The target, an orphan protein from bacteria (possibly one domain of it): MEMKDICPCVNLDCPNHGKCENCTSRHLNKGSLNYCAFYTVLPQLQEAVNASPESPAARKLAAMIETRLETYDKLMAKHGLTKQGQALLLKKVAGFSDY

The starting design, an antibody Fv: VH: EVQLVESGGGLVQPGGSLRLSCAASGFTLSEYSMSWVRQAPGKGLEWVANIYKNTGTIYYLDSLKGRFTISRDNAKNSLYLQMNSLRAEDTAVYYCARNVLFYSPKRTPWGQGTLVTVSS VL: DIQMTQSPSSLSASVGDRVTITCRASQGIFSFLAWYQQKPGKAPKLLLYAASILASGVPSRFSGSGSGTDFTLTISSLQPEDFATYYCQQQFFPPFTFGQGTKVEIK

Predicted structure:
């Protein structure tokens, strides 16, 4: 599997960085979202939280989203990445324009 | 009841230092990302600094980096802003606030603010 | 940094008027936007979060819309207690910048 110069993931230390098949298989096996998937579905996750914000399920989902955003922002700072740069890469990989 | 109370403001000369405190009650401060926000007299709101709840990562307004330090003391349920090398343009009311991202099950409080005046 | 531009800077309106305030981000912020109301001498009060969700206890005449870069706060029928300054704030990435504010004054 190849993910050349356009991998948008901010975890540059990840052994699967740029290796999309390995990255996807790992996250599917763990039941978790990789970087690309997270930002692709983020609008829908936000909408799901907002639909019933007081519910225990929505509070749990909001906490997961907040933790992911904080972690990704920390990794961007660690590696000197910018939101604009990562948004451009996401657009190339997933066609995402809402970033 | 959820409450934030700022203290430690006052009159200080340029080049001086102050330490602002923000005491939280009715919630555990470390469970929220927290900010300091300031407002110069007659001016708008200006974000100063943030500490993230999960990672503890700290960000500052670029112009304040190196002069201001945000910190928290979980045992005292308190947030702090250490302000050094103060300048006249730092004159403002300083608020602490919980960050609001998706949801606030109660009214998200801002403190009442504490006035910092930097004057010769 | 993400710049937040509010429009207008001020407006005059009468009780019962529909008031619309806009906020534009210099880059996409999804719906991570908050609106605040501030009266003279008081701390800001959260009105809306996530662009469109009313905070607890906020009257239903306040509504918000938008995602990405363009956001709107609407007061459907202005009340005497609504004369205040309104701020937007992006909550997506630090620095969590505010708009310049919009002062709503009685005509």
């Amino acid at each position: 599997m190849e993910m050349k110069d356009i991998c948008p993931c901010v975890n540059l230390d990840c052994p699967n960085h740029g290796k999309c098949e390995n990255c996807t298989s790992r996250h599917l096996n763990k039941g978790s979202l990789n970087y690309c998937a997270f930002y692709t579905v983020l609008p829908q996750l936000q909408e799901a939280v907002n639909a019933s914000p007081e519910s225990p399920a929505a509070r749990k989902l909001a906490a997961m989203i907040e933790t992911r955003l904080e972690t990704y922002d920390k990794l961007m700072a660690k590696h000197g990445l910018t939101k604009q740069g990562q948004a451009l890469l996401l657009k190339k990989v997933a066609g995402f324009s809402d970033y | 009841e959820v409450q934030l109370v700022e203290s430690g403001g006052g009159l200080v000369q340029p080049g001086g230092s102050l330490r602002l405190s923000c005491a939280a009650s009715g919630f555990t401060l470390s469970e929220y990302s927290m900010s300091w926000v300031r407002q110069a007299p007659g001016k708008g709101l200006e974000w100063v600094a943030n500490i993230y709840k999960n990672t503890g990562t700290i960000y500052y307004l670029d112009s304040l980096k190196g002069r201001f330090t945000i910190s928290r003391d979980n045992a005292k349920n308190s947030l702090y802003l250490q302000m050094n090398s103060l300048r006249a343009e730092d004159t403002a009311v300083y608020y602490c606030a919980r960050n609001v991202l998706f949801y606030s099950p109660k009214r998200t409080p801002w403190g009442q603010g504490t006035l910092v005046t930097v004057s010769s | 940094d993400i710049q937040m531009t509010q429009s207008p800077s001020s407006l005059s309106a009468s009780v019962g008027d529909r008031v619309t305030i806009t906020c534009r981000a210099s880059q996409g912020i999804f719906s991570f936007l908050a609106w605040y109301q501030q009266k003279p001498g008081k701390a800001p009060k959260l009105l809306l979060y996530a662009a469109s969700i009313l905070a607890s206890g906020v009257p239903s005449r306040f509504s918000g819309s938008g995602s990405g870069t363009d956001f709107t706060l609407t007061i459907s029928s202005l009340q005497p207690e609504d004369f205040a300054t309104y701020y937007c704030q992006q909550q997506f990435f630090p620095p969590f910048t505010f708009g310049q504010g919009t002062k709503v004054e009685i005509k």

The site is largely helical. On one side, VH CDR-H2 meets an acidic strip made of the target's Glu66, Glu70 and Asp73. Beside it, CDR-H3 lays aromatic rings against Val49, Ala62, Ile65 and the loop at Pro53, while VL phenylalanines cover Tyr39 and Leu42. Binder residues always carry VH or VL, unmarked residues belong to the target, and numbering runs sequentially along each chain. Every structure and binding outcome here is computed, not measured.

What happens with VH Tyr59Ser/VL Ser31Pro/VL Tyr49Trp? The modelled interface deteriorates sharply. VH Tyr59 hydrogen-bonds to the Asp73 backbone, a reach serine probably lacks. VL Ser31 makes a backbone hydrogen bond with Gln46, which proline could disturb, and framework VL Tyr49 only grazes Pro53. The mutant cannot be placed reliably, so its own contacts are unknown.

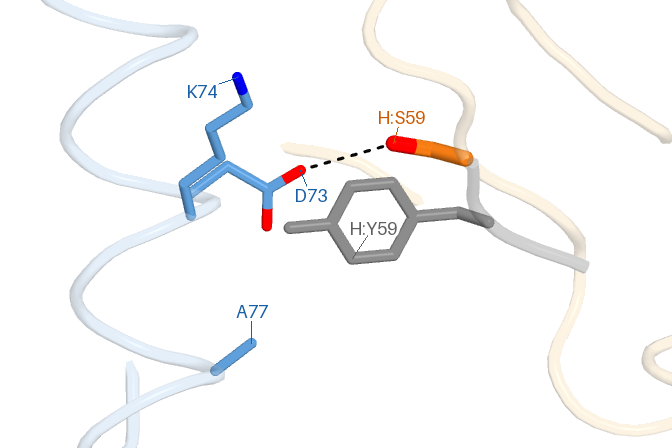
VH Tyr59Ser near Asp73, Lys74 and Ala77, with the old side chain gray, the new one orange and target residues blue. Only one of the repeated predictions is pictured each time, with dashes for its possible hydrogen bonds; the text follows the consensus of the predictions, so the two can differ.

How does VH Lys53His/VH Tyr103Ser/VL Phe30Leu fare? It is predicted to bind far worse, with no dependable pose. Mostly neutral histidine is a poor stand-in for VH Lys53 in its salt bridge with Glu66. The other swaps remove the rings that cover Pro53 and the Tyr39 patch, so any of the three could matter.

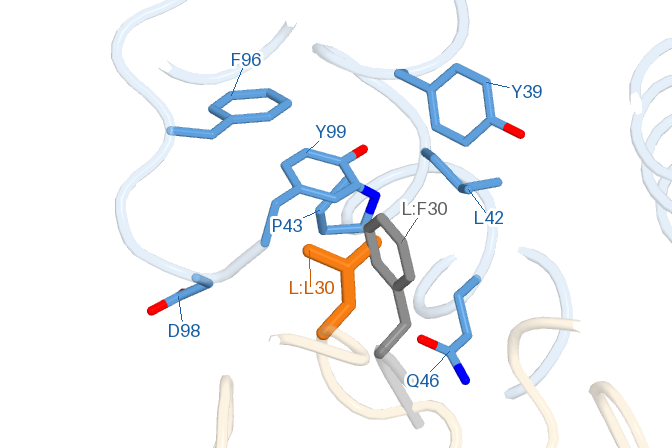
VL Phe30Leu beside Tyr39, Leu42, Pro43 and Phe96.

What about VH Asn54Tyr/VH Leu101Tyr/VL Phe30Val? Predicted binding is worse. VH Asn54 hydrogen-bonds to Thr67 and Glu70, and VH Leu101 rests against Glu66. Tyrosines may crowd that strip, while valine offers less surface than VL Phe30, but the pose is too uncertain to tell.

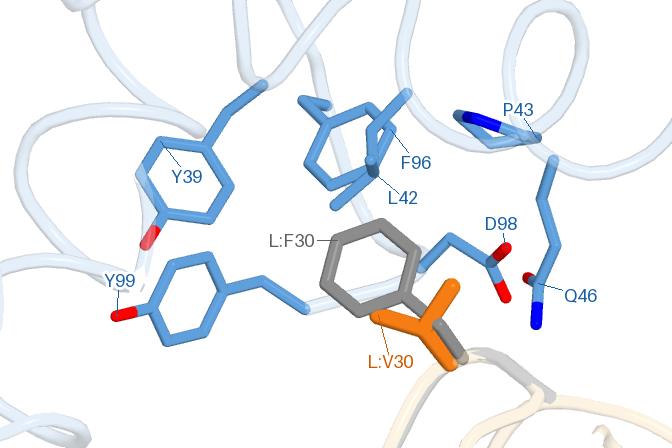
VL Phe30Val, overlaid on the earlier pose, near Tyr39, Leu42 and Phe96.

What do the polar swaps VL Ile53Ser/VL Phe92Gln do? The modelled interface deteriorates badly, and the mutant finds no convincing placement. VL Ile53 in CDR-L2 lies against Asn50, and VL Phe92 in CDR-L3 against Tyr39, Lys83 and Tyr99. Losing this nonpolar cover is a plausible cause.

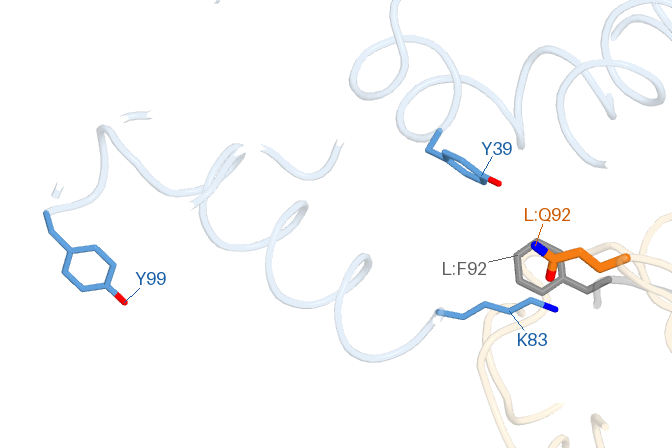
VL Phe92Gln with Tyr39, Lys83 and Tyr99.

How do two glutamates, VH Tyr59Glu/VL Tyr49Glu, work out? The mutant is predicted to bind much worse. Its position is unresolved, but an uncharged glutamate is rare, and a charged one cannot donate the hydrogen bond VH Tyr59 offers near Asp73. The acids may also repel each other. VL Tyr49 has little contact to lose.

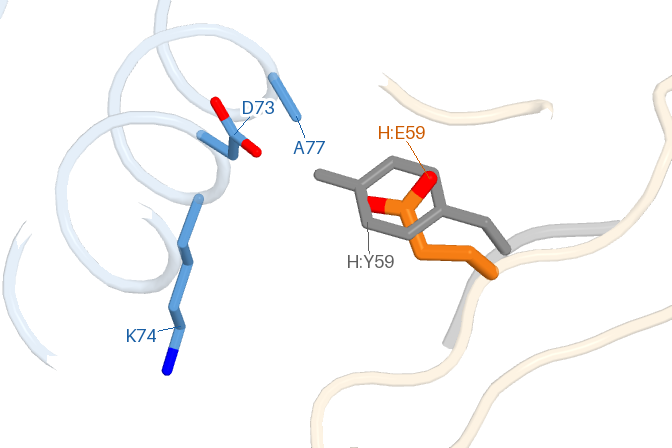
VH Tyr59Glu, superposed on the earlier pose, with Asp73, Lys74 and Ala77.

And VH Tyr52Lys/VL Ile53Asn? Predicted binding is far worse, without a trustworthy pose. VH Tyr52 leans on Glu70 and hydrogen-bonds to Asp73. Lysine complements their charge but lacks the flat ring, and the second swap changes the contact with Asn50, so the blame cannot be divided.

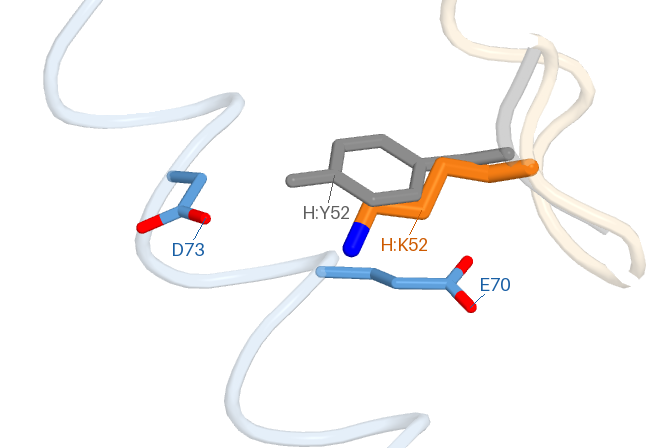
VH Tyr52Lys, set on the earlier pose, beside Glu70 and Asp73.

What follows from VH Thr55Val/VL Ile53Lys? The modelled interface deteriorates greatly. VH Thr55 sits against Glu70 and makes a backbone hydrogen bond with it. Valine keeps the shape but drops the hydroxyl, while lysine brings a charge toward Asn50. With no reliable pose, the cause stays open.

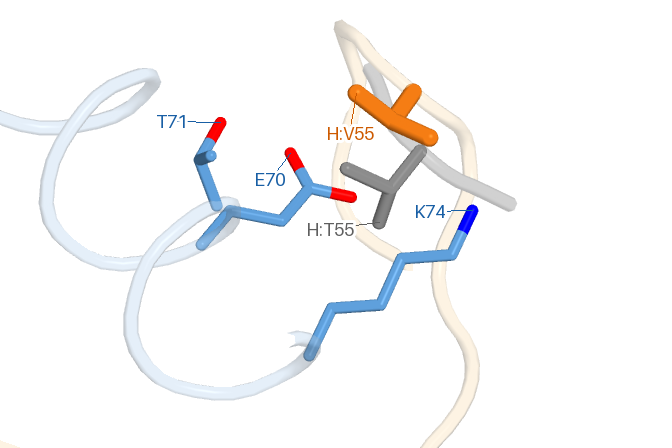
VH Thr55Val near Glu70, Thr71 and Lys74.

Where does VH Tyr103His/VL Phe30Gly lead? It is predicted to bind far worse and has no well-defined placement. Histidine offers a smaller ring to Pro53, Glu54 and Arg59, and glycine removes the whole side chain lying across Tyr39, Leu42 and Phe96. All mutants up to here are set aside.

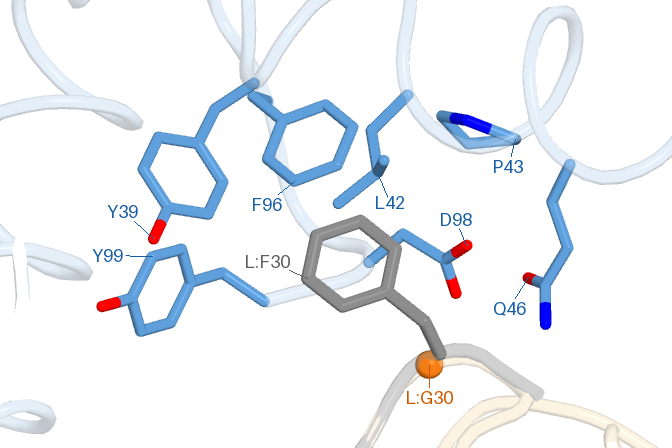
VL Phe30Gly, laid over the earlier pose, with Tyr39, Leu42, Pro43 and Phe96.

What does VH Leu101Arg/VL Pro94His bring? The modelled interface improves greatly, and this becomes the best design so far. VH Leu101 merely rested on Glu66, whereas the arginine forms a salt bridge with Asp73, a natural match for the acidic strip. VL His94 also packs against Asp73, which the proline only brushed, so credit cannot go to one swap. The binder shifts: VH Tyr59 moves its hydrogen bond to the Lys74 backbone, VH Thr57 meets Lys74 and VH Phe102 reaches Leu42. VH Tyr52 and VH Asn54 give up their bonds to Asp73 and Thr67, respectively.

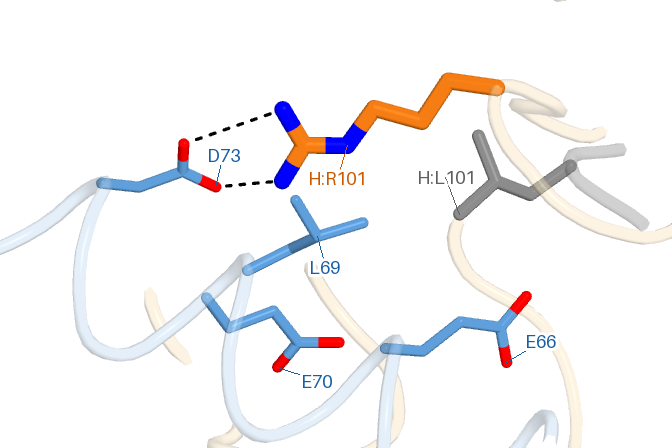
VH Leu101Arg among Glu66, Leu69, Glu70 and Asp73.

On this new background, how does VH Tyr59His/VH Phe102Lys/VL Phe30Ile do? Predicted binding is much worse, and no firm pose emerges. VH Phe102 nestles among Leu42, Val49, Ala62 and Ile65, where burying a lysine should be costly. The other swaps shorten the hydrogen-bond partner of Lys74 and remove the ring now facing Tyr39, Leu89, Leu90 and Val93.

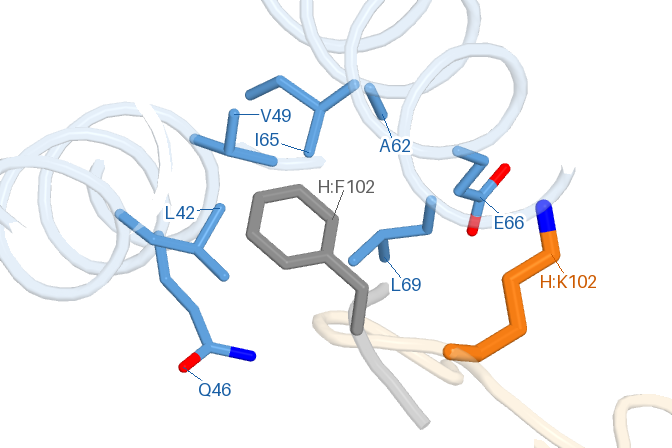
VH Phe102Lys, overlaid on the earlier pose, amid Leu42, Val49, Ala62 and Ile65.

What is the effect of VH Lys53His/VH Tyr103Val/VL Tyr49Asn? The modelled interface deteriorates. VH His53 holds no lasting contact, so the salt bridge to Glu66 is gone. VH Tyr103 spanned Val49, Pro53, Arg59 and Ala62 and hydrogen-bonded to the Pro53 backbone, but valine meets only Asn50. VL Asn49 loses even the tyrosine's faint contacts, and the binder changes position.

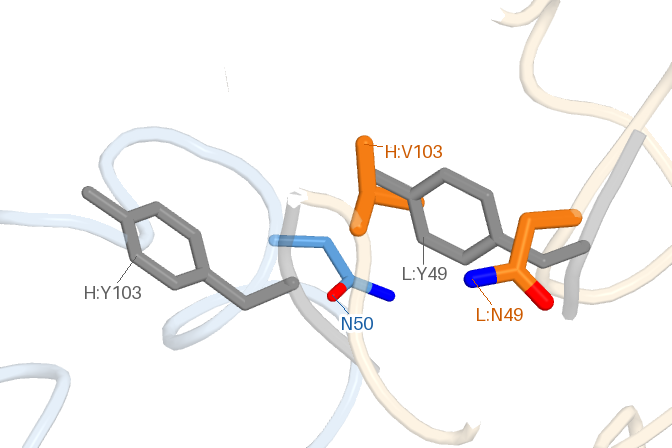
VH Tyr103Val and VL Tyr49Asn near Asn50, with the old binder laid onto the new pose.

What comes of VH Glu31Asp/VH Thr57Asp/VH Pro105Leu? The mutant is predicted to bind better and takes over as the best design so far. VH Asp57 adds a salt bridge to the threonine's packing on Lys74, and VH Leu105 extends the proline's contact from Pro53 to Glu54. VH Tyr52 regains its hydrogen bond to Asp73. VH residue 31 has no stable contact before or after, so the other two swaps are the likelier contributors.

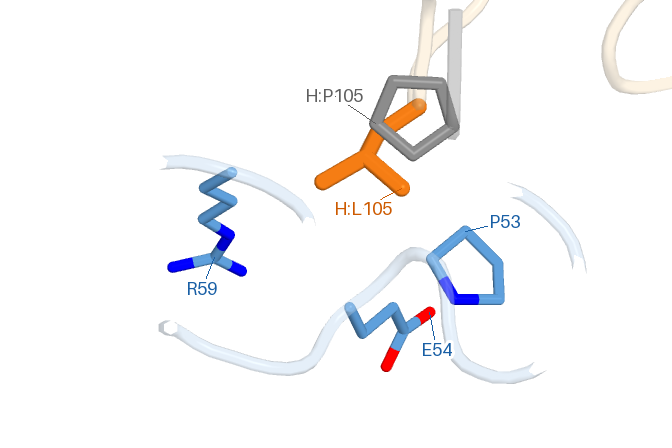
VH Pro105Leu beside Pro53, Glu54 and Arg59.

How does VH Tyr59Arg/VL Ile53Pro compare? The modelled interface deteriorates severely. VH Arg59 trades the tyrosine's contacts with Lys74 and Ala77 for a salt bridge to Asp73, while VL residue 53 moves from Gln46 to Asn50. In the shifted pose, both VH Arg101 and VH Asp57 lose their salt bridges. The two arginines may be competing for one acid.

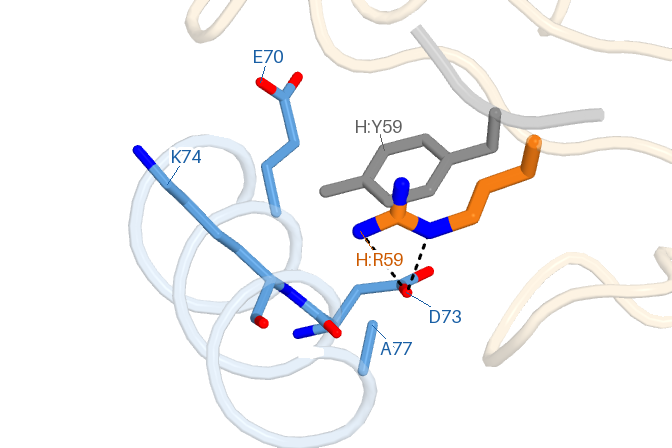
VH Tyr59Arg with Glu70, Asp73, Lys74 and Ala77.

What about VH Asp57Ser/VH Leu105Pro/VL Ile53Asn? Predicted binding is worse. Serine scarcely reaches Lys74, proline gives up Glu54, and VH Tyr52 lets go of Asp73. VL Asn53 and VL Tyr49 gain hydrogen bonds to Asn50, evidently not enough to compensate. This fits a role for VH Asp57 and VH Leu105 without separating them.

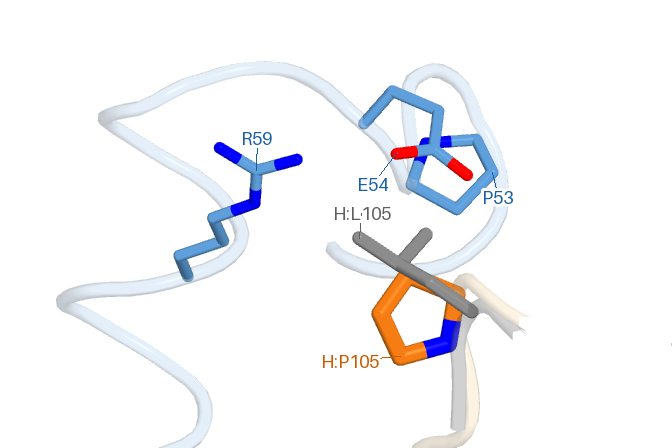
VH Leu105Pro near Pro53, Glu54 and Arg59.

What happens with the aliphatic pair VH Tyr103Val/VL Phe32Leu? The modelled interface deteriorates. Valine keeps Val49 and touches Asn50 but loses Pro53, Arg59 and Ala62. VL Leu32 holds Tyr39 and Leu42 yet falls short of Leu69. VH Arg101 picks up that contact, but the smaller side chains seem to leave the surface less well covered.

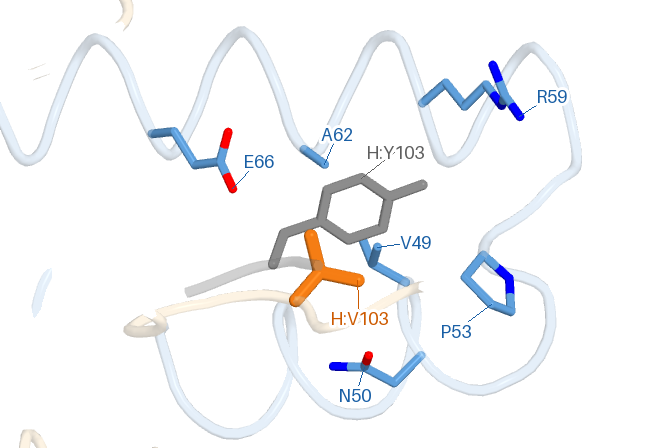
VH Tyr103Val among Val49, Asn50, Pro53, Arg59 and Ala62.

And how does VH Ser33Asn/VH Leu105Ile/VL Phe30Tyr turn out? It is predicted to bind worse. The VH swaps leave their own contacts unchanged: a glancing one with Glu70, and packing on Pro53 and Glu54. VL Tyr30 keeps Tyr39 and Leu89 but loses Leu90 and Val93, perhaps because its hydroxyl suits that greasy patch poorly.

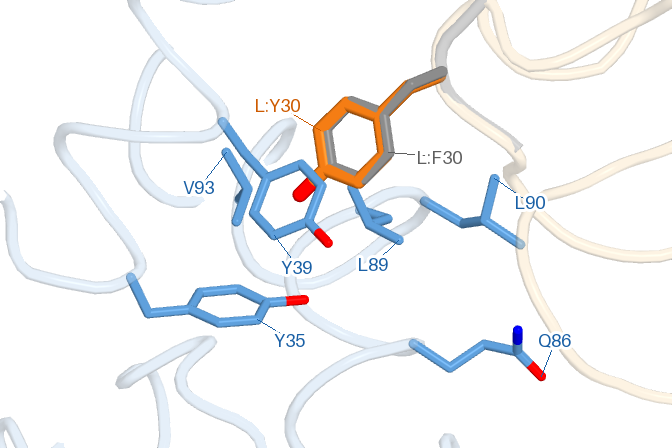
VL Phe30Tyr with Tyr39, Leu89, Leu90 and Val93.

What does VH Tyr103Lys/VL Phe93Leu do? The modelled interface deteriorates as the binder shifts. Lysine meets Asn50 and Pro53 but abandons Val49, Arg59 and Ala62. VL Phe93 covered Met76, Gly80 and Leu81, whereas leucine lies against Tyr72 and Asp73. VH Tyr59 also loses Lys74 and Ala77, suggesting that one or both rings help hold the pose.

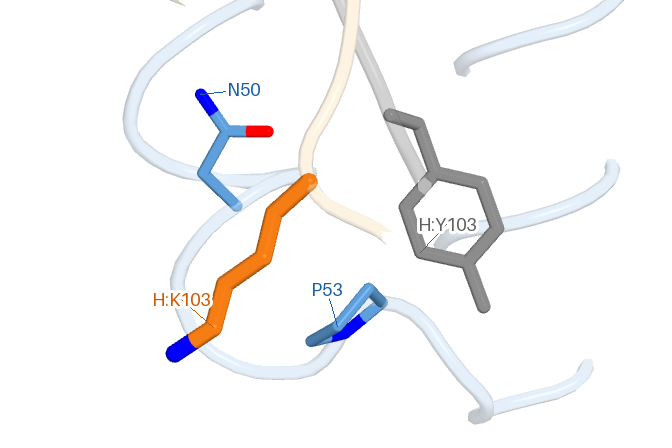
VH Tyr103Lys near Asn50 and Pro53, with the old binder superposed on the new pose.

Where does VH Tyr59Phe/VH Arg101Leu/VH Tyr103Val land? Predicted binding is far worse, and the pose moves. VH Phe59 rests on Asp73 and Lys74 but has no hydroxyl for the backbone hydrogen bond. VH Leu101 returns to Glu66, giving up the Asp73 salt bridge, and VH Val103 keeps no consistent contact. These losses come together, so their shares are unknown.

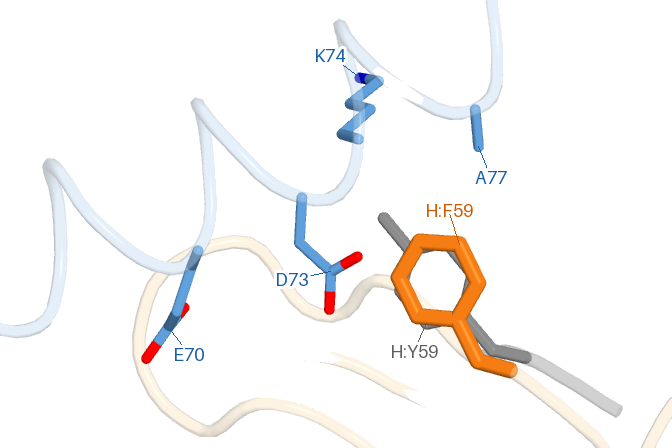
VH Tyr59Phe beside Glu70, Asp73, Lys74 and Ala77.

The best design overall carries VH Glu31Asp/VH Thr57Asp/VH Leu101Arg/VH Pro105Leu/VL Pro94His. It is predicted to bind far better than the start, although its modelled interface is only moderately confident.

Its sequence: VH: EVQLVESGGGLVQPGGSLRLSCAASGFTLSDYSMSWVRQAPGKGLEWVANIYKNTGDIYYLDSLKGRFTISRDNAKNSLYLQMNSLRAEDTAVYYCARNVRFYSLKRTPWGQGTLVTVSS VL: DIQMTQSPSSLSASVGDRVTITCRASQGIFSFLAWYQQKPGKAPKLLLYAASILASGVPSRFSGSGSGTDFTLTISSLQPEDFATYYCQQQFFHPFTFGQGTKVEIK

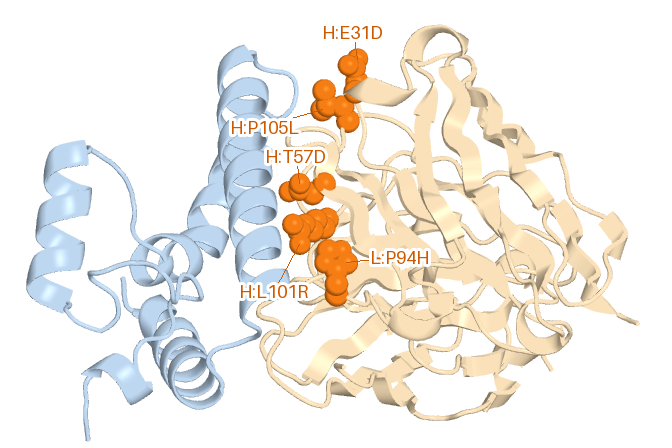
The whole final complex, with the target pale blue, the binder pale orange and side chains that differ from the start as orange spheres.

What does this target want from a binder? Along the charged helix, the predictions favor matched partners: VH Lys53 for Glu66, VH Arg101 for Asp73 and VH Asp57 for Lys74. Around them, they favor hydrogen bonders, with VH Asn54 and VH Thr55 at Glu70, VH Tyr52 at Asp73 and VH Tyr59 at the Lys74 backbone.

On the nonpolar surfaces, they favor large rings. VH Phe102 sits among Leu42, Val49, Ala62 and Ile65, and VH Tyr103 covers Pro53 and Arg59, with VH Leu105 alongside. VL Phe30, VL Phe32 and VL Phe92 surround Tyr39, and VL Phe93 lies on Met76 and Leu81.

The models argue against shrinking or charging these rings, adding a hydroxyl to VL Phe30, placing a second arginine by Asp73, and replacing VL Ile53 with a polar residue or proline. Since every mutant combines swaps, each single-position preference remains an inference.